# Designing a minibinder against Culicoides sonorensis CSON013203

The binder covered a surface of CSON013203, a protein from the midge Culicoides sonorensis, made up of two exposed strands and neighbouring loops with both aromatic and polar side chains. The 94-residue starting design laid its own strands alongside the target's and rested a helix between them. All structures and binding effects here are model predictions, and experiments might show something different.

Target sequence: MKLLILFLSISMKIKFLNSFGEFIPIMEEDFESCTSDKKYHRADLSNFKLITGKDRVFANGTVKFLKNIKSPWKVNFTTERMVNGVWQKGDVNRVMDDFCISKKNPSEPSYIVSKYIKDCPIKAGDIQEFKMVPTSVLPAYLPSDYRGEWRFYARSTYSDSKDGQVEDCSVISLEVMQK

Starting binder: MSRLYVTLELPDGSEYDILLTKDPDEGIIVAHVRDELGDRLDLRLREKNFLEGIQEVASFLLAGRDPSDYELDVEDTDDSVDGVLSVNVTIVEA

Backbone model:
């Protein structure tokens, strides 16, 4: 009689923590350019808004493309948070090495917005329109306290940016509140 | 500096590699999350342990889905690589 050795991977099912906050963002200002000259150079967000609705965020307006965009299009998201009267480096950062590829990924959390952006290569003069496109579902369920004033920065480096430098910067200010 | 390597799988089968490191400053963990495309998400987590760190990353990746509908299936691996412990985590419907 062979001894049947039951080789079981040790696994444990763990419930998520019970103390989730239910957070919503309130946009305090529109997107602004944060380059030193305060201008957009390739993707013009001056007529693009994020709008907080009852149970989700909407994208509305236009993105005007001022120059050609080819793969790779690097995007670096960083944050700042107001802590005790001082803006400090925020706790959330994201880097996409090529947004032209990442925008097509259905598993990407931003896909519900990025799928509407024109595919690369993008031509100068192209316009992407958003007509109250539903984006993030609200509330955000997070186990840490994210309440407060935040700034979100998006910095873009394009395939032909001089010396690989950041060519576009956009910033939006918002308050994260608990529902 | 303490470290934990995590392979995390969402319900749709997408996979993420997560390196949790404890910052030399006491009480801060940094989660370095990489998706299948090599895109990165970094989270700074204050006053958390590694399990709480995994749960926070999982909550971000659920992207507005209610965590109460899910569980974490944590499976030990029997190997460490270069002294770094590793676990596999799958998010499953509760």
């Amino acid at each position: 009689m062979k001894l049947l050795i039951l080789f079981l991977s040790i696994s444990m099912k763990i419930k998520f923590l019970n103390s989730f906050g239910e957070f919503i963002p309130i946009m305090e200002e529109d997107f602004e350019s944060c380059t030193s000259d305060k201008k957009y150079h390739r993707a013009d967000l001056s007529n693009f808004k994020l709008i907080t609705g009852k149970d989700r965020v909407f994208a509305n307006g236009t993105v005007k493309f001022l120059k050609n965009i080819k793969s790779p299009w690097k995007v670096n998201f960083t944050t700042e948070r107001m802590v005790n009267g001082v803006w400090q480096k925020g706790d959330v950062n994201r880097v996409m090495d090529d947004f032209c590829i990442s925008k097509k990924n259905p598993s990407e959390p931003s896909y519900i917005v990025s799928k509407y952006i024109k595919d690369c290569p993008i031509k100068a003069g192209d316009i992407q329109e958003f007509k109250m496109v539903p984006t993030s579902v609200l509330p955000a369920y997070l186990p840490s306290d994210y309440r407060g004033e935040w700034r979100f920065y998006a910095r873009s480096t394009y395939s032909d940016s001089k010396d690989g430098q950041v060519e576009d910067c956009s910033v939006i200010s918002l308050e994260v509140m608990q529902k | 500096m303490s470290r934990l390597y995590v392979t995390l799988e969402l319900p749709d089968g997408s996979e993420y590699d997560i390196l949790l490191t404890k910052d030399p400053d006491e009480g801060i963990i940094v989660a370095h999350v990489r998706d299948e495309l090599g895109d990165r998400l970094d989270l700074r987590l204050r006053e958390k342990n590694f399990l709480e760190g995994i749960q926070e990353v999982a909550s971000f990746l659920l992207a507005g889905r209610d965590p109460s509908d899910y569980e974490l299936d944590v499976e030990d691996t029997d190997d460490s690589v270069d002294g770094v412990l590793s676990v596999n985590v799958t998010i499953v419907e509760a």

Each design was built on and compared with the reference, meaning the best design up to that point.

## The loop after the helix and the sheet's edge

D66N was predicted to bind better and became the reference. Like the aspartate, the binder's Asn66 lay against target Tyr141, so a neutral amide may suit that aromatic neighbour better than a charge. Elsewhere, binder Glu56 engaged target Ser144 more closely, while hydrogen bonds to target Ser107 were lost.

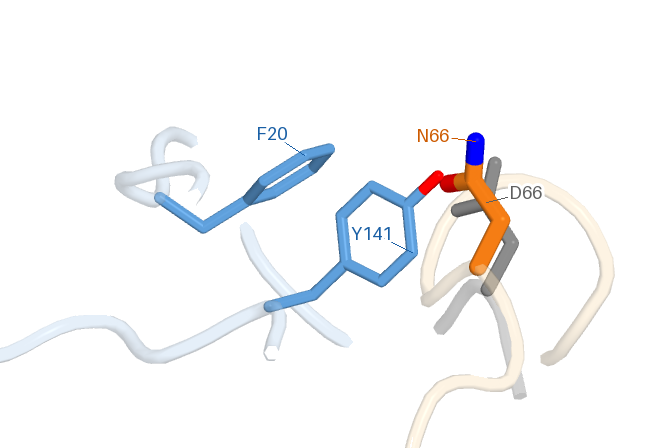
D66N near target Phe20 and Tyr141, with the old side chain gray, the new one orange and target residues blue. Dashes in these pictures mark polar contacts in a single prediction; the discussion ignores those that don't recur across predictions.

With A63N, the modelled interaction stayed about the same. The loop alanine had rested on target Pro109, whereas asparagine only grazed Glu108 and Pro109, apparently finding no useful polar partner. Ala63 stayed.

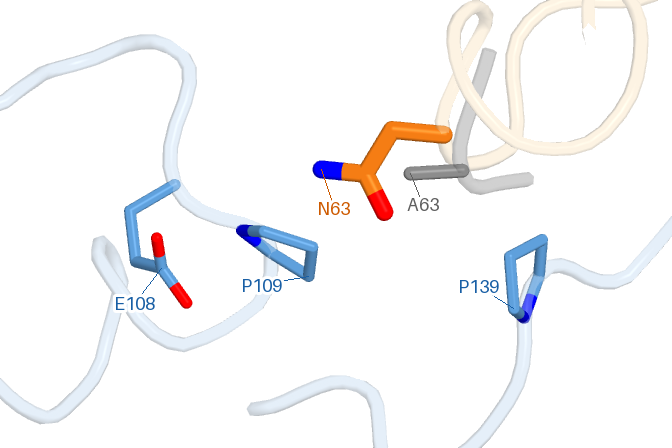
A63N beside target Glu108, Pro109 and Pro139.

V92E came out level in the prediction and was not kept. The binder's Val92, on its last strand, had hardly reached target Lys13. Glutamate formed a salt bridge with it, but binder Asp76 lost its backbone pairing with target Ile10, possibly cancelling any gain.

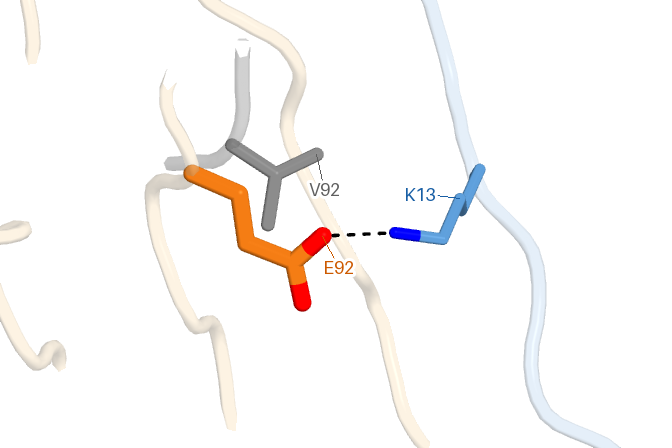
V92E next to target Lys13.

## The helix and its surroundings

E56M was predicted to bind far worse. The helix glutamate had hydrogen-bonded to target Ser144 and Tyr146 while lying against Pro143. Methionine still touched the proline and tyrosine but made none of those bonds, suggesting that nonpolar contact alone was insufficient here.

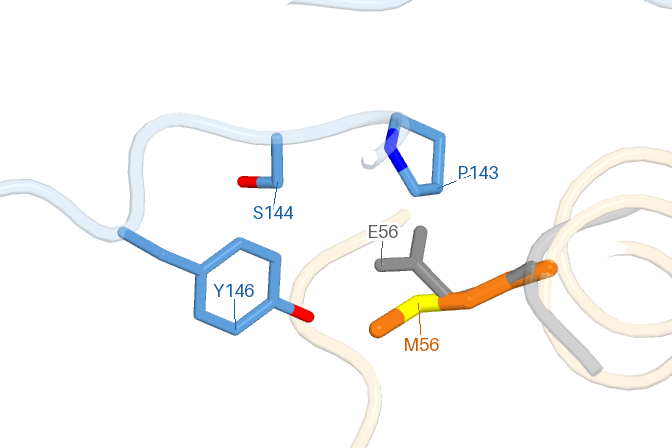
E56M among target Pro143, Ser144 and Tyr146.

S59T+Y70K+L72W fell far behind in the prediction, with no reliable placement on the target. Binder Ser59 had sat against target Leu142 and Pro143, while the strand residues Tyr70 and Leu72 met target Phe16, the tyrosine only lightly. Tryptophan may have crowded that space, but no swap was tested alone.

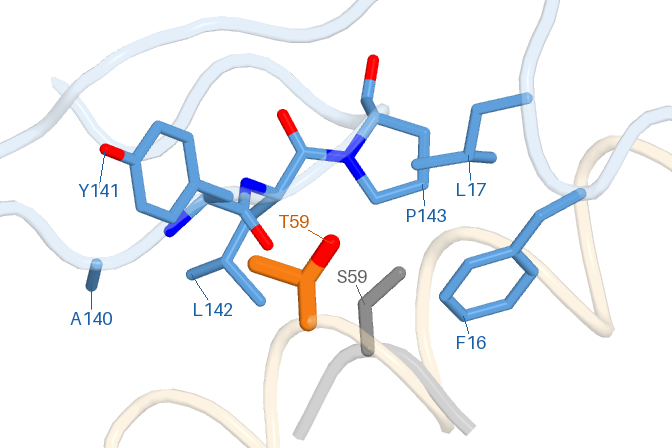
S59T laid onto the earlier pose, with target Phe16, Leu142 and Pro143.

P67N made the modelled interaction much weaker. The loop proline had nestled against target Phe16, Phe20 and Tyr141. The binder shifted, and asparagine instead hydrogen-bonded to the backbone of target Asn18. A rigid, nonpolar ring probably suited the aromatic cluster better.

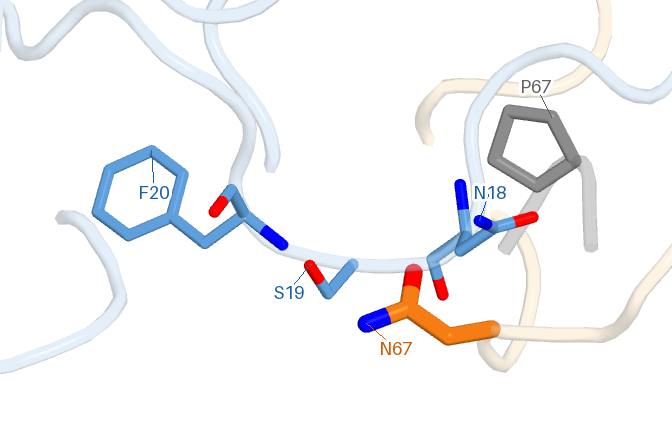
P67N with the old binder laid onto the new pose, near target Asn18, Ser19 and Phe20.

Y16L+A58V+D76N was expected to be a weaker binder. Leu16 lost the binder tyrosine's light contact with target Ser107, and Val58 in the helix still met target Phe16. Asn76 no longer paired with the backbone of target Ile10. The loss could not be assigned to one swap.

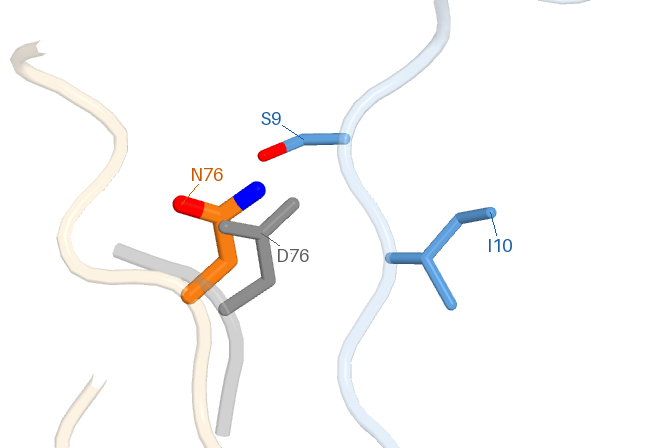
D76N alongside target Ser9 and Ile10.

E56S was predicted to bind worse. The short serine touched only target Pro143, giving up the bonds to Ser144 and Tyr146, and binder Phe60 lost contact with target Leu142 and Tyr146. Together with the methionine result, this suggested that position 56 needed both reach and hydrogen bonding.

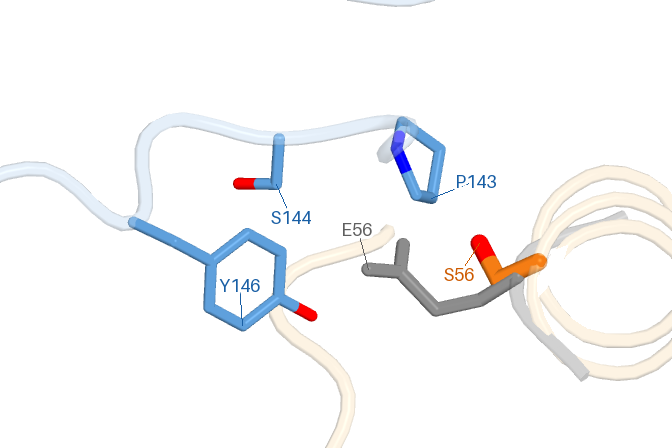
E56S facing target Pro143, Ser144 and Tyr146.

S59V+N66D+D76P came out behind in the prediction. Binder Val59 kept the contacts with target Leu142 and Pro143, Asp66 still met target Tyr141, and Pro76 gave up the backbone bond to target Ile10. Undoing the earlier favourable swap at 66 plausibly contributed.

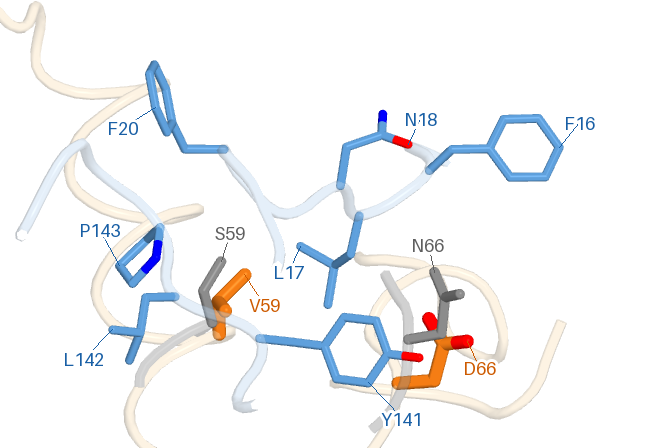
S59V and N66D with target Phe20, Tyr141, Leu142 and Pro143.

## The paired strands and the helix between them

The modelled interaction got far weaker with L43Y+E56M+V74P, and no dependable complex emerged. E56M had already been costly alone. In addition, tyrosine replaced a strand leucine resting on target Val92, and proline removed the backbone NH at binder position 74, which had paired with target Met12.

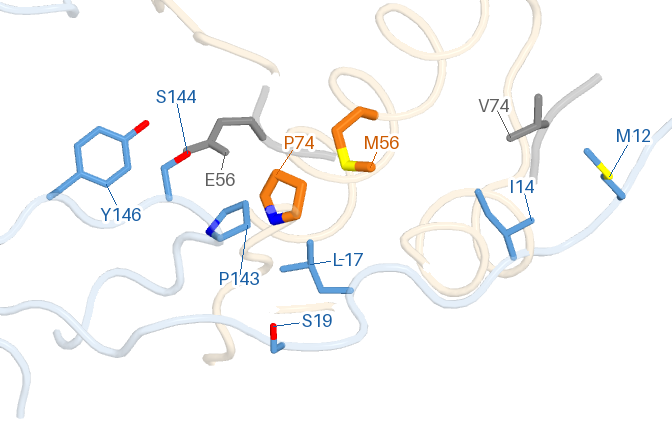
E56M and V74P laid onto the earlier pose, with target Met12, Ile14, Ser144 and Tyr146.

D42P was expected to be a much weaker binder, and its position on the target became uncertain. Binder Asp42 had paired backbone to backbone with target Asn93. Proline cannot donate a backbone hydrogen bond and tends to distort strands, so it probably disrupted this pairing.

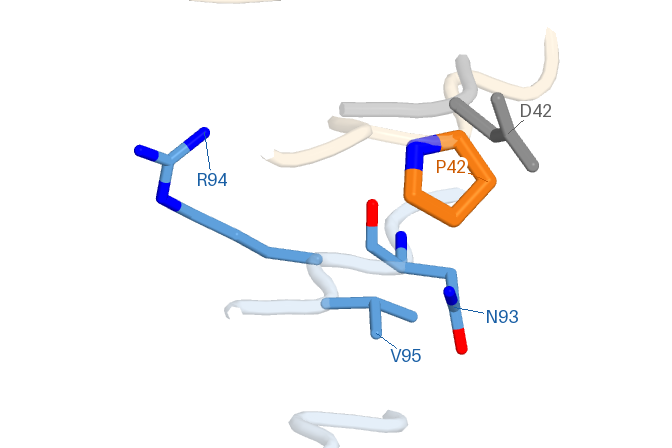
D42P laid onto the earlier pose, beside target Asn93, Arg94 and Val95.

D35E+S59T+A63I was predicted to bind far worse. Binder Glu35 kept the salt bridge to target Arg94, and Ile63 still met target Pro109, but Thr59 lost target Leu142. Binder Arg40 also lost its backbone bond to target Arg94. Added bulk may have unsettled the fit, though these modest changes did not clearly explain so large a drop.

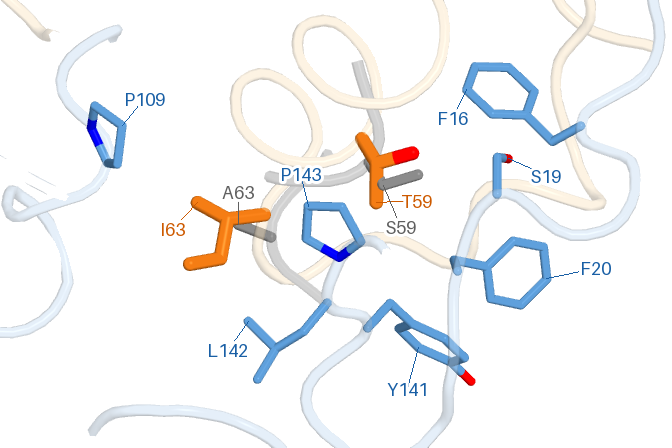
S59T and A63I near target Pro109, Leu142 and Pro143.

Q55L left predicted binding essentially unchanged and was set aside. Leucine kept the helix's contact with target Phe16 but lost Leu17 and a hydrogen bond to the Lys15 backbone. Its greater hydrophobicity may have made up the difference.

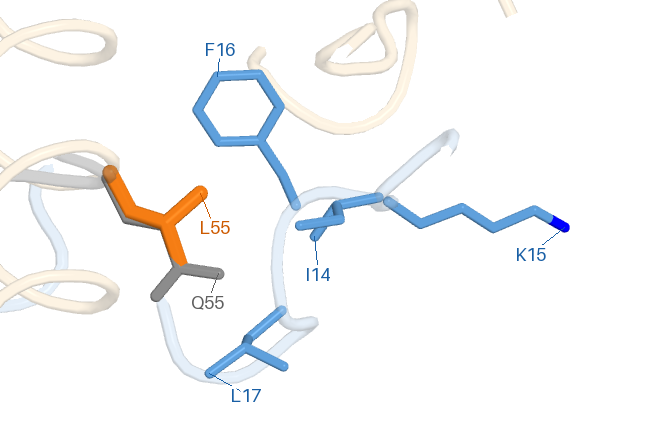
Q55L next to target Lys15, Phe16 and Leu17.

D42T+E56K+D73E weakened the modelled interaction. Binder Thr42 preserved the pairing with target Asn93, and Glu73 traded a hydrogen bond with target Ser11 for a salt bridge with Lys13. Binder Lys56 bonded to target Ser144 and the Pro143 backbone but lost Tyr146. That echoed the other replacements at 56, without isolating the cause.

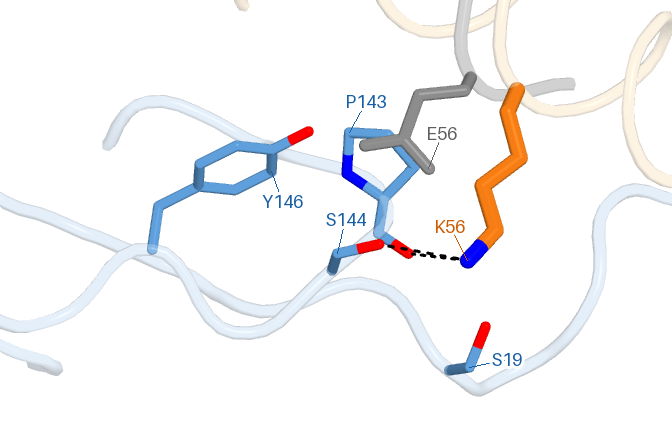
E56K among target Pro143, Ser144 and Tyr146.

## The rim and the central contacts

Y16E came out far behind in the prediction, without a trustworthy binding position. The binder's Tyr16, on its second strand, had only brushed target Ser107, so contacts did not explain the result. The new charge may have been unwelcome near target Glu108, or the ring may have supported the binder's fold.

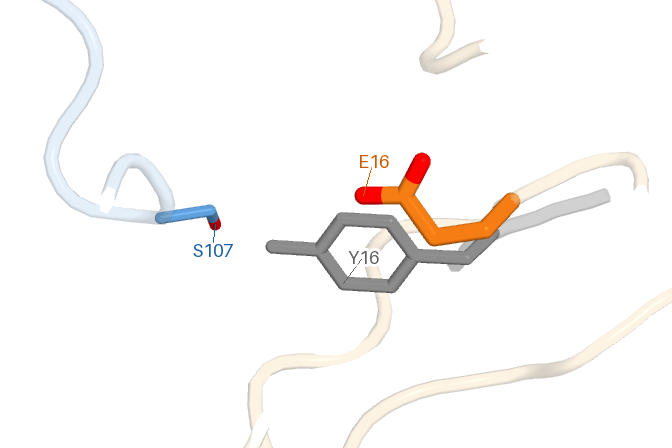
Y16E near target Ser107.

R46I+F60Y+S68G was also predicted to bind far worse and could not be placed reliably. Isoleucine removed the loop arginine that formed a salt bridge with target Asp91. Tyrosine added a hydroxyl where binder Phe60 had fitted against target Val92, Leu142 and Tyr146. Either could have hurt, as could a more flexible loop at binder position 68, which had no lasting target contact.

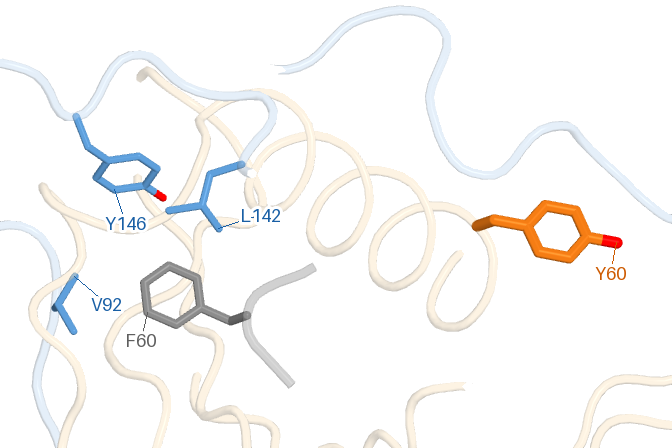
F60Y laid onto the earlier pose, with target Val92, Leu142 and Tyr146.

With D39H, the modelled interaction became much weaker. Binder Asp39, on the strand paired with the target, had hydrogen-bonded to target Ser102 and the Asp97 backbone. Histidine touched target Met96 and Ser102 but made neither bond. The small acceptor's geometry apparently mattered more than relieving repulsion from target Glu108.

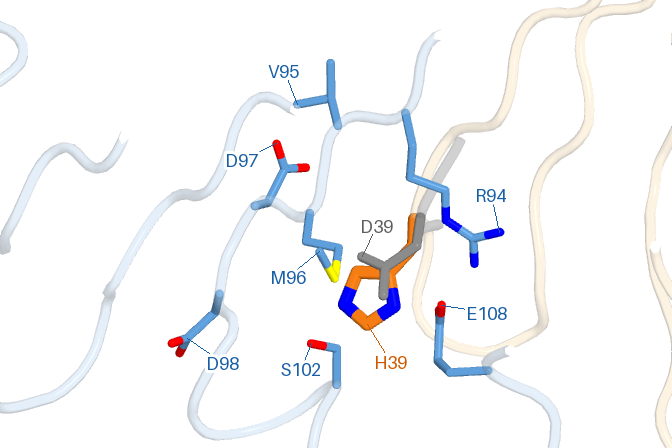
D39H among target Met96, Asp97, Ser102 and Glu108.

L37I+V74I+D76P was expected to be a stronger binder and became the reference. In the binder's loop, the contact at 37 moved from target Ile101 and Asn105 to Ser102. Ile74 kept the pairing with target Met12 and the contact with Ile14, perhaps filling that space better. Pro76 gave up the bond to target Ile10, which suggested that this end of the pairing was dispensable. No single swap could be credited.

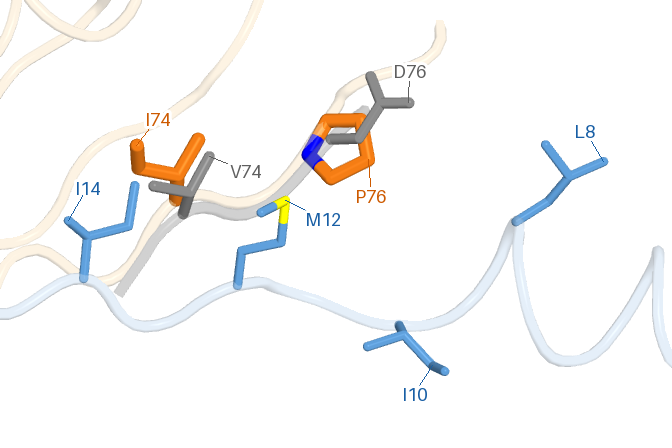
V74I and D76P along target Leu8, Ile10, Met12 and Ile14.

## The whole interface

The best design overall carried L37I+D66N+V74I+D76P. It was predicted to bind far better than the start, with a confidently modelled interface.

Final binder: MSRLYVTLELPDGSEYDILLTKDPDEGIIVAHVRDEIGDRLDLRLREKNFLEGIQEVASFLLAGRNPSDYELDIEPTDDSVDGVLSVNVTIVEA

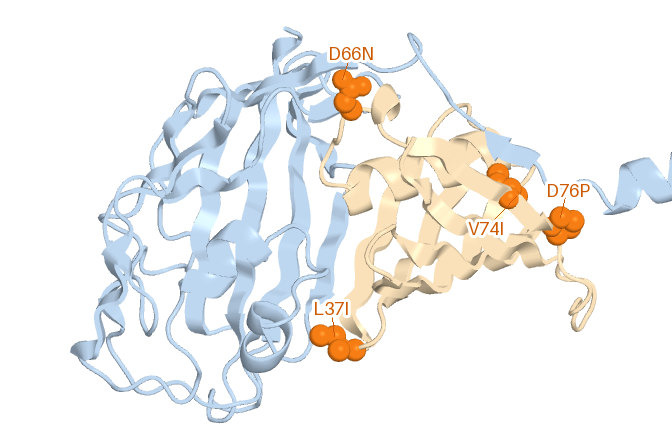
The final complex, with the target pale blue, the binder pale orange and side chains that differ from the start as orange spheres.

The predictions favoured intact backbone pairing on both sides: binder positions 40, 42 and 44 along the target from Asp91 to Val95, and 72 and 74 along target Ile14 and Met12. Proline within those stretches is best avoided, although it was accommodated at the end, at 76.

For nonpolar contact, the favoured design used Pro67 against target Phe20 and Tyr141, Phe60 against target Val92, Leu142 and Tyr146, and Leu43 and Ile74 on the paired strands. Of these, only Pro67 was tested alone. Beside it, neutral Asn66 was preferred to aspartate.

The polar positions with the clearest predicted preferences were binder Glu56, long enough to bond with target Ser144 and Tyr146, and binder Asp39, a compact acceptor for target Ser102 and the Asp97 backbone. Salt bridges to target Asp91, Arg94 and Asp97 remained in the final model, whereas adding one to Lys13 brought no evident gain. The predictions argued against losing the hydrogen bonds at 39 or 56, against glutamate at 16 and, less certainly, against threonine or valine at 59, which appeared only in unfavourable combinations.